The target was a HEPN AbiU2-like domain-containing protein from Rhizobium.

Target sequence: MDRKAIDLTLVRKALAKHNDLKELVDAIRKYEAASSVLAELSDVIVALDAIAEIQTNAMARSKFSGSLMVDAVVTYCRATHSKGAARGHIGATKRYTTAQMEKHRRIVDLRDKVFAHQGFPSEEHGLRWLDERAVVKLVGGDGILSFNRTRANYLAAAVEDLRELVAIAAATAKSLSEERGMSVHEVHLKHADDPRVMEAIRASPFDPYDFFGPGQDADEFWDIAHGKRGEILRNSDR

Starting nanobody, numbered sequentially along the chain: EVQLVESGGGLVQAGGSLRLSCVASGIRLRDKAAAWYRQPPGNERDWVATIIGGKPVYADSVKGRFTVSRDNAKNTLYLQMNSLEPEDTATYYCWDLRNLIWGQGTLVTVSS

This is the structural model for those sequences.
């Protein structure tokens, strides 16, 4: 028996011009938003795991900790705090306690004042992350100019806070993704006999080889061991 | 299929101890991030502890009383719970952060 997959993102786009189908278009969009946030939180987890792995190797720690910290913090903030994005805000932090929201705000402040600004970070946060000095050495009456910098390999408190916060945000995003996936099904049933919906579905096949390219991700798309039919979240992990 | 099975729950008097186990199949826990959650009766799931890259963090309410550990040879995550209080009564869930999978839960009841 042939296997079929439908690209609901294409279905949503095809139906967007029909105001009387807005409920279905929005249901798909909301599912996409929650699932996209969950994927980004998974990326934060990968970065945090890598940070932990390299801490026992002085060379790797020196080379990579800063980059992994920036990736973890920026990705976390994009998933939980981004405003005005086309994706929309899902409320991934809604289950944070007051204390957890304070930790969250410190992470956002770190992103805003230190990591997101290209060039010279603010002194308030720069002394903890990046410090740069122009120095002249006076040797035998000669001046020798050099540029000297230190940067944090690892911000232990920030990493510890991210470990706590990412688990909570991921559980929230997962719950929302499941809830919104059920909503897509329910709303689809309301419109199942609409000829425009039927045509959008027929016109929107999903081909994993076209999407992923040849390789393991495409081969594994149909493997039932990799997830539920209504929720294919991570195929590029591999 | 990836599965997480919790065990070790039961009835215990306040001040007692329990050790919960979470056995994973279809994945190796040493390469994955995991968390413990609990759901008190009639309430939403609450975060208890997370372990990523062998580094645990704990909710303030359990800090100093609960310990997360992992046995990679047995592909098992543990939650050691000491000095249990009636407020710790909940169904405890293992959460695999990488594969986004919950276990079935194990009930812990702490009587006064």
């Amino acid at each position: 028996m042939d296997r079929k997959a439908i690209d609901l993102t294409l279905v949503r786009k095809a139906l967007a011009k029909h105001n009387d189908l807005k409920e279905l278009v929005d249901a798909i969009r909301k599912y996409e938003a929650a699932s996209s946030v969950l994927a980004e939180l998974s990326d934060v987890i990968v970065a945090l795991d890598a940070i932990a792995e390299i801490q026992t190797n002085a060379m790797a720690r020196s080379k990579f900790s800063g980059s992994l910290m920036v990736d973890a913090v920026v990705t976390y903030c994009r998933a939980t705090h981004s405003k005005g994005a086309a994706r929309g805000h899902i409320g991934a932090t809604k289950r944070y306690t007051t204390a957890q929201m304070e930790k969250h705000r410190r992470i956002v402040d770190l992103r805003d004042k230190v990591f997101a600004h290209q060039g010279f970070p603010s002194e308030e946060h720069g002394l903890r992350w990046l410090d740069e000095r122009a120095v002249v050495k006076l040797v035998g009456g000669d001046g020798i100019l050099s540029f000297n910098r230190t940067r944090a390999n690892y911000l232990a408190a920030a990493v510890e806070d991210l470990r706590e916060l990412v688990a909570i945000a991921a559980a929230t995003a997962k719950s929302l993704s499941e809830e919104r996936g059920m909503s897509v099904h329910e709303v689809h049933l309301k419109h199942a006999d609409d000829p425009r919906v039927m045509e959008a579905i027929r016109a929107s096949p999903f081909d994993p080889y076209d999407f992923f390219g040849p390789g393991q991700d495409a081969d594994e798309f149909w493997d039932i061991a990799h997830g539920k039919r209504g929720e294919i979240l991570r195929n590029s992990d591999r | 299929e990836v599965q997480l099975v919790e065990s070790g729950g039961g009835l215990v008097q306040a001040g007692g101890s329990l050790r919960l186990s979470c056995v994973a199949s279809g994945i190796r826990l040493r390469d994955k991030a995991a968390a413990w959650y609990r759901q008190p009766p009639g309430n939403e799931r609450d975060w208890v502890a997370t372990i990523i890259g062998g580094k645990p963090v704990y909710a303030d309410s359990v800090k100093g009383r609960f310990t997360v550990s992992r046995d990679n040879a047995k592909n098992t995550l543990y939650l050691q719970m000491n000095s249990l209080e009636p407020e710790d009564t909940a169904t405890y869930y293992c959460w695999d952060l990488r594969n986004l999978i919950w276990g079935q839960g194990t009930l812990v009841t702490v009587s006064s």

Nothing was measured at the bench, and every structure and outcome below is a computational prediction.

## Design 1: V57Q, L97F, I101F

In the starting binder, V57 in CDR2 rested against target E160, R163 and E164. In CDR3, L97 contacted target I45 and A167, while I101 had no consistent partner. The triple mutant looked like an improvement in predicted binding and became the parent.

Q57 hydrogen-bonded to the backbone of target E160, and F97 extended the leucine's contacts to target A170. F101 lay against target E178 and formed a backbone hydrogen bond to target K174. A larger ring on a nonpolar patch and added hydrogen bonding were both plausible gains, but their shares could not be separated.

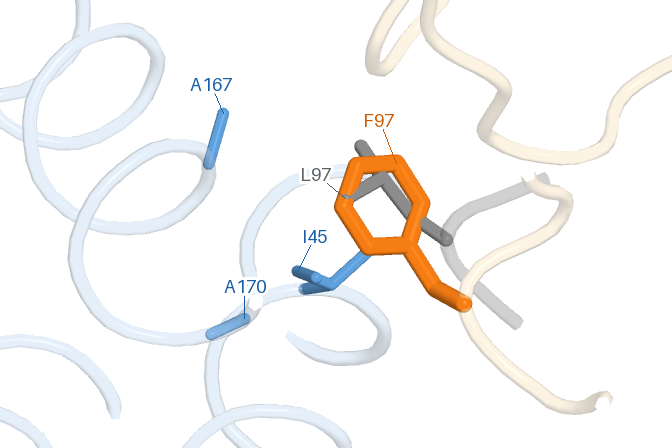
L97F is shown with target I45, A167 and A170, with the old side chain in gray, the new one in orange and target residues in blue. These views use one predicted model apiece and draw its polar contacts as dashes; the description keeps to bonds found in a majority of the models.

## Design 2: G53A

The binder was changed by G53A, at a CDR2 glycine whose backbone hydrogen-bonded to target D49. The predicted consequence was impaired binding, and the parent was kept.

A53 lost that bond and only grazed target A52, while binder T50 and Q57 also lost packing. Glycine allows backbone angles that alanine disfavors, so the methyl group may have disturbed the loop.

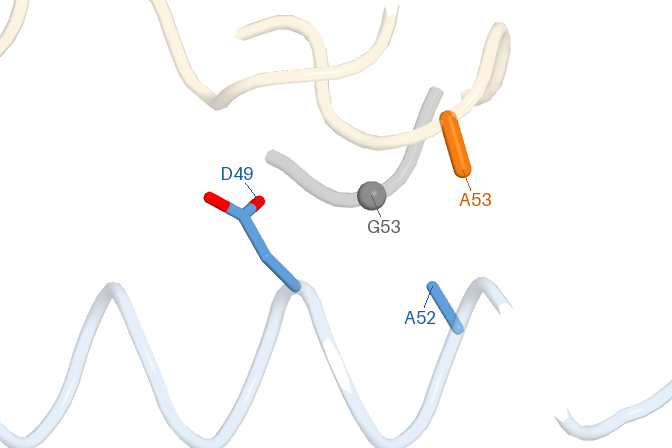
G53A is shown with target D49 and A52.

## Design 3: T50L, G53S, F101L

Binder T50 touched target A167, G53 bonded to target D49, and F101 engaged target K174 and E178. This variant was predicted to bind far more weakly than the parent and was discarded.

The model could not place it reliably, so no new contacts could be read. Losing glycine 53 had already been unfavorable, but either leucine might also have contributed.

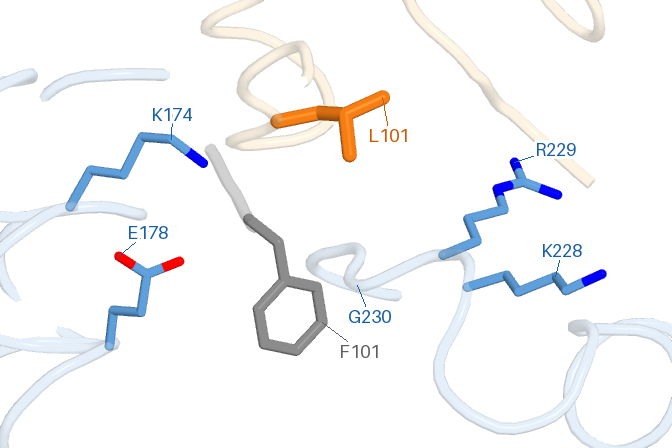
F101L, with the variant overlaid on the parent's pose, is shown with target K174, E178 and K228 to G230.

## Design 4: Q57F, F101I

Binder Q57 hydrogen-bonded to the backbone of target E160, and F101 lay by target K174 and E178. Owing to Q57F and F101I together, the predicted complex weakened greatly, and the parent stood.

No dependable binding geometry emerged. Phenylalanine cannot replace the hydrogen bonding of a glutamine amide, and isoleucine offers less surface than a ring, so either mutation could have been costly.

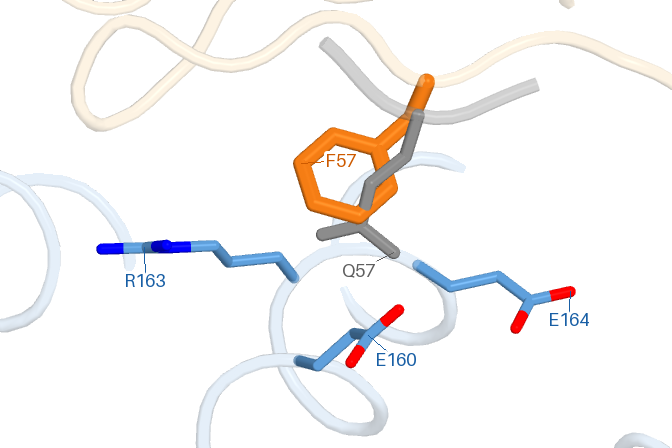
Q57F is shown with target E160, R163 and E164.

## Design 5: Q57E, F97W, L100N

Binder Q57 bonded to target E160, F97 covered target I45, A167 and A170, and the backbone of L100 in CDR3 bonded to target K174. The modeled complex suggested that these mutations loosened binding considerably, and none was retained.

The binder settled in a different position. E57 lay against target R163, E164 and A167 without the former hydrogen bond, W97 spread to target L38 and K174, and N100 made no lasting contact. Framework Y37 also lost its bond to the backbone of target A167. A negative charge near target glutamates and an oversized ring were possible causes.

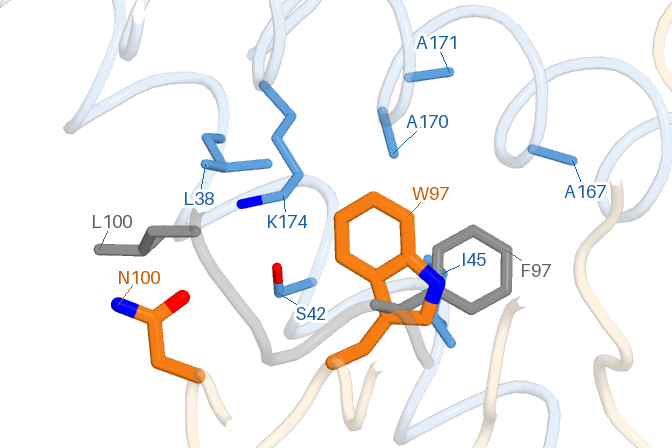
F97W and L100N are shown with target residues including L38, I45, A167, A170 and K174.

## Design 6: F101G

This mutation removed the binder side chain that rested on target E178, at a residue whose backbone bonded to target K174. The mutant looked like a step backward in predicted binding and was dropped.

G101 only brushed target K174, and binder N99 also lost its backbone bond to that lysine. The ring may have helped hold this stretch of CDR3 in shape, whereas glycine would leave it more flexible.

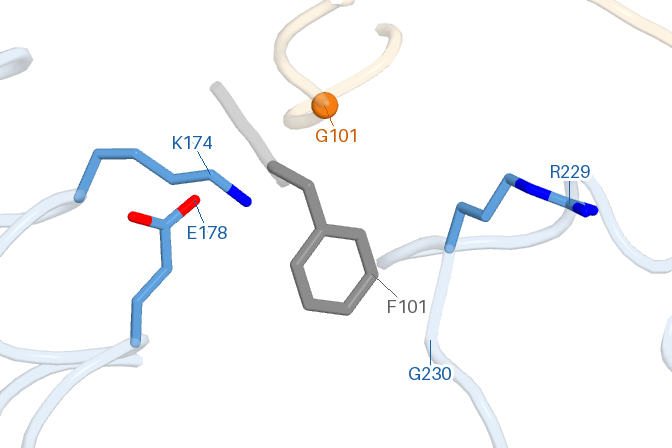
F101G is shown with target K174, E178, R229 and G230.

## Design 7: A33K, K55G

The binder was changed at A33 in CDR1, which lightly touched target I45 and D49, and at K55 in CDR2, which leaned on target R163. A severe impairment of binding was predicted, so the parent remained.

The complex was too uncertain to interpret. Lysine might have paired with target D49, but it may have been too long for this site, and glycine at 55 removed a contacting side chain.

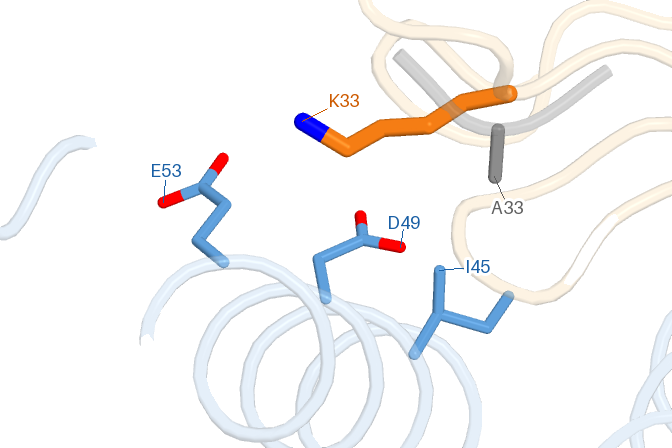
A33K is shown with target I45, D49 and E53.

## Design 8: A33G, I52Y, K55S

Binder A33 skimmed target I45 and D49, I52 in CDR2 contacted target L48 and R163, and K55 also met R163. The variant was predicted to be a much weaker binder than the parent and was rejected.

Again, no trustworthy placement was found. Designs 7 and 8 both gave up K55, whose positive charge could suit the acidic target residues nearby, but both also carried other mutations.

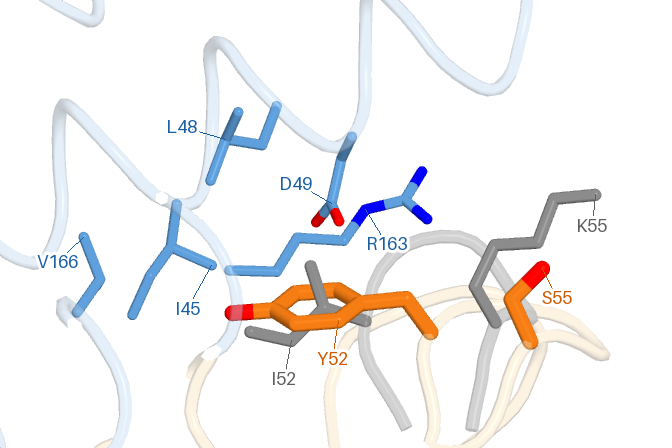
I52Y and K55S are shown with target I45, L48, D49, R163 and V166.

## Design 9: A33T, I52W

Binder A33 made only marginal contact with target I45 and D49, while I52 sat against target L48 and R163. With A33T and I52W, the predicted complex strengthened, and this design became the parent.

T33 nestled against target I45 and hydrogen-bonded to target D49 and R163, with its backbone also bonding to D49. W52 lay against target V159 and R163. Binder G53 lost its own bond to D49, and F101 now reached target K228. Threonine's methyl and hydroxyl seemed well matched to a partly nonpolar, partly charged site, and an indole offers a broad face to arginine. Neither mutation was tested alone.

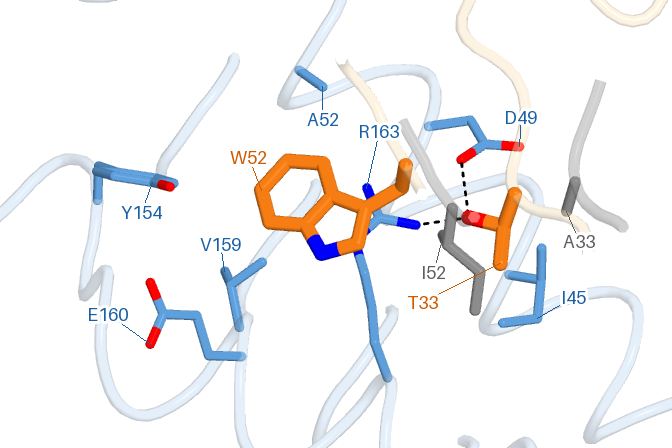
I52W and A33T are shown with target residues including I45, D49, V159 and R163.

## Design 10: D31W, T33E, F101W

Binder D31 in CDR1 grazed target D49, T33 bridged target D49 and R163, and F101 touched target K228. The modeled complex suggested much looser binding, and the parent was kept.

The binder moved on the target. W31 found no stable partner, W101 met target H226, and E33 brought its negative charge close to target D49 without the threonine's hydrogen bonds. That repulsion was a likely contributor, which a new salt bridge from binder K32 to target E53 apparently did not offset.

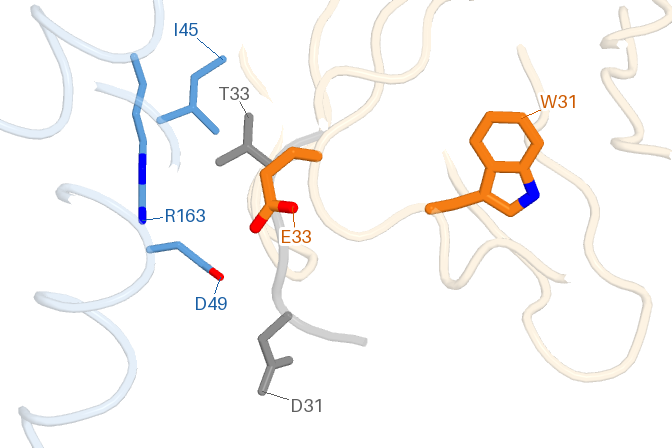
T33E and D31W are shown with target I45, D49 and R163.

## Design 11: L100R

Binder L100 contacted target E231 and bonded through its backbone to target K174. The L100R mutant looked like a large step backward in predicted binding and was not kept.

The model gave no reliable arrangement for the complex. Although E231 offered an opposite charge, arginine may have clashed with or been repelled by target K174, in a spot that favored a nonpolar side chain.

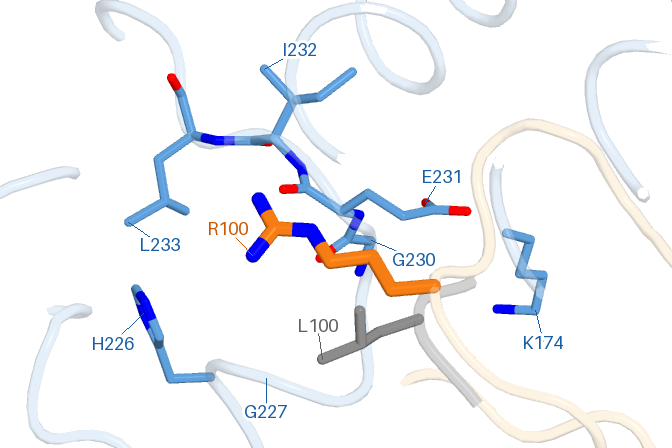
L100R, with the variant overlaid on the parent's pose, is shown with target residues including K174, E231 and I232.

## Design 12: T33L

The binder was changed by T33L, replacing the residue that touched target I45 and hydrogen-bonded to target D49 and R163. The predicted result was impaired binding, and threonine stayed.

L33 contacted target I45 and A167 but made none of those bonds. The binder shifted, with W52 gaining a hydrogen bond to target D49 and Q57 losing its bond to target E160. This single mutation suggested that nonpolar bulk could not replace a compact hydroxyl-bearing side chain.

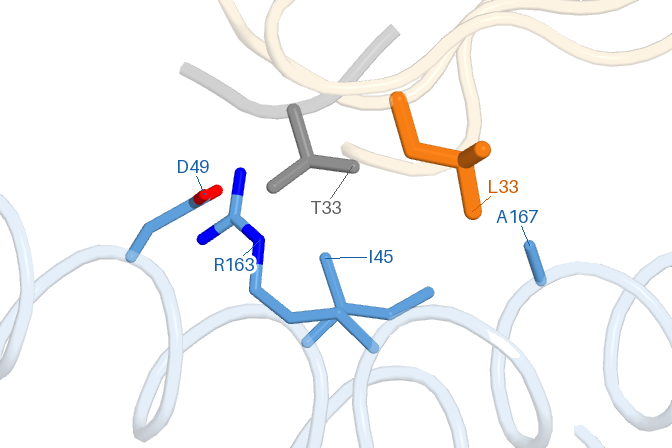
T33L is shown with target I45, D49, R163 and A167.

## Design 13: P56T

Binder P56, in CDR2, had no persistent contact with the target. The P56T variant was predicted to be a stronger binder than the parent and replaced it.

T56 made no lasting contact either. Elsewhere, binder L100 gained contact with target L38, and N99 lost its backbone bond to target K174. The contacts did not explain the gain, although removing proline may have relaxed the loop.

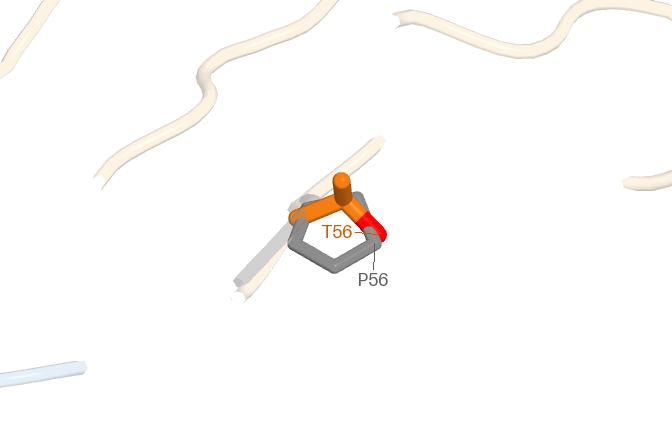
P56T is shown with no target residue close enough to be drawn.

## Design 14: T33A, W52F, F97L

Binder T33 bonded to target D49 and R163, and W52 lay against R163. F97 covered target I45, A167 and A170, with a backbone bond to target S42. Owing to these three reductions in size, the predicted complex weakened sharply, and the parent stood.

A33 kept only faint contact with target D49 and R163, F52 touched target D49, A52 and R163, and L97 lost target A167 and S42. Lost hydrogen bonds and thinner packing probably acted together.

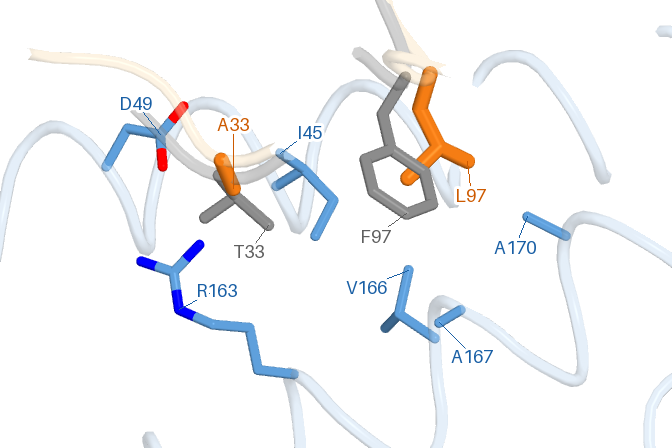
F97L and T33A are shown with target residues including I45, D49, R163, A167 and A170.

## Design 15: Q57F, F101I

The pair from design 4 was applied to the current parent, where Q57 bonded to the backbone of target E160 and E164, and F101 only skimmed target K174. The modeled complex suggested greatly loosened binding, and both mutations were discarded.

F57 rested on target E164 and A167 without hydrogen bonds, and I101 brushed target K228. The binder was displaced, and T33 lost its bonds to target D49 and R163. The glutamine may have helped fix the binder's position, though an indirect effect of I101 was also possible.

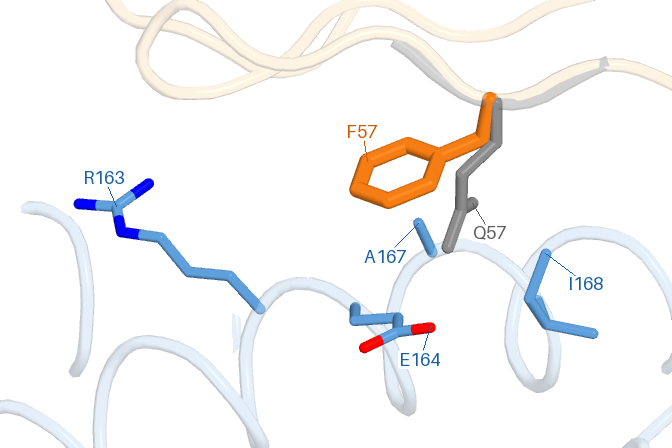
Q57F, with the old binder overlaid on the new pose, is shown with target R163, E164, A167 and I168.

## Design 16: F101W

Binder F101 was in only slight contact with target K174. The F101W mutant looked about even with the parent in predicted binding, and the parent was retained.

W101 reached target K228, but binder F97 lost contact with target A170 and R98 lost its salt bridge to target D49. This peripheral position seemed to accept either ring, which made F101W a less likely sole cause of the decline in design 10.

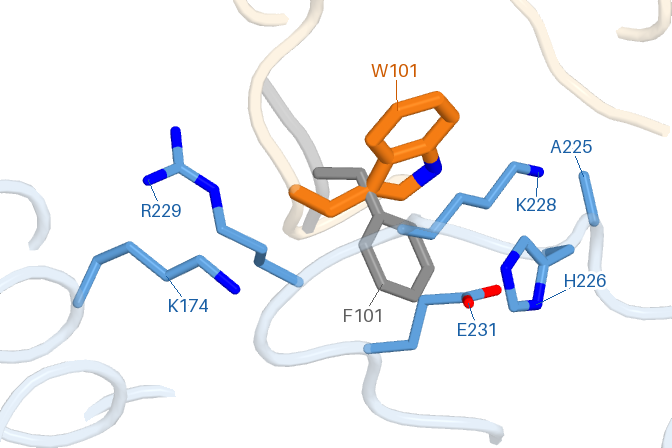
F101W is shown with target residues including K174, H226, K228 and E231.

## Design 17: T33G, R98T, F101L

The binder was changed at T33, which bonded to target D49 and R163; at R98 in CDR3, which touched target V46 and formed a salt bridge with D49; and at F101, near target K174. The prediction was a large impairment of binding, and the parent was kept.

None of the new residues held a contact, and the binder moved, with Y37, W47 and W95 losing packing. Removing both the hydroxyl and the positive charge that engaged target D49 was a likely cause.

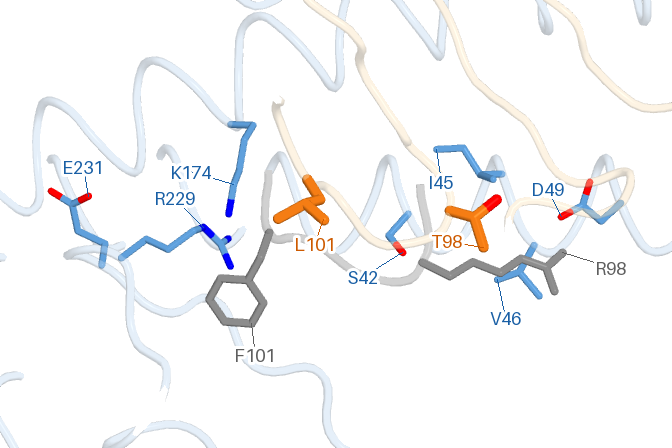
R98T and F101L are shown with target residues including V46, D49 and K174.

## What the predictions favored

Design 13 was the best overall, carrying A33T, I52W, P56T, V57Q, L97F and I101F. It was predicted to bind far better than the starting nanobody, with a confidently modeled interface.

Final sequence: EVQLVESGGGLVQAGGSLRLSCVASGIRLRDKTAAWYRQPPGNERDWVATIWGGKTQYADSVKGRFTVSRDNAKNTLYLQMNSLEPEDTATYYCWDFRNLFWGQGTLVTVSS

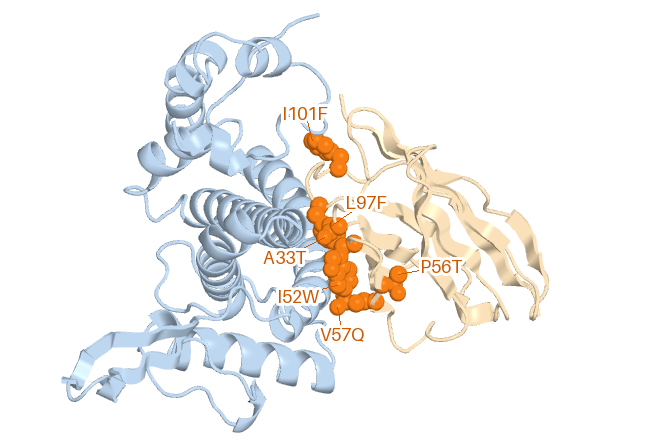
The whole final complex is shown with the target in pale blue, the binder in pale orange and the side chains that differ from the start as orange spheres.

The predictions favored nonpolar coverage of the target's helices. Binder F97 covered target I45, A167 and A170, W95 lay on target L38, A170, A171 and K174, and L100 met target L38 and I232. Framework Y37 and W47 flanked target A167, while E44 and D46 paired with target R95 in a loop. These framework residues were never varied.

Around that core, the favored side chains matched the target's polar groups: a small hydroxyl at binder 33 for target D49 and R163, an amide at 57 for the backbone of target E160 and E164, and positive charges at 55 and 98 for target E160 and D49. Binder W52 supplied a ring against target R163. The predictions also favored glycine at 53, threonine over proline at 56, and an aromatic residue at 101.

Single mutations argued against leucine at binder 33, alanine at 53, arginine at 100 and glycine at 101. Combined mutations suggested, less firmly, avoiding a negative charge beside target D49, phenylalanine or glutamate at binder 57, a smaller or larger residue at 97, and the loss of binder K55 or R98.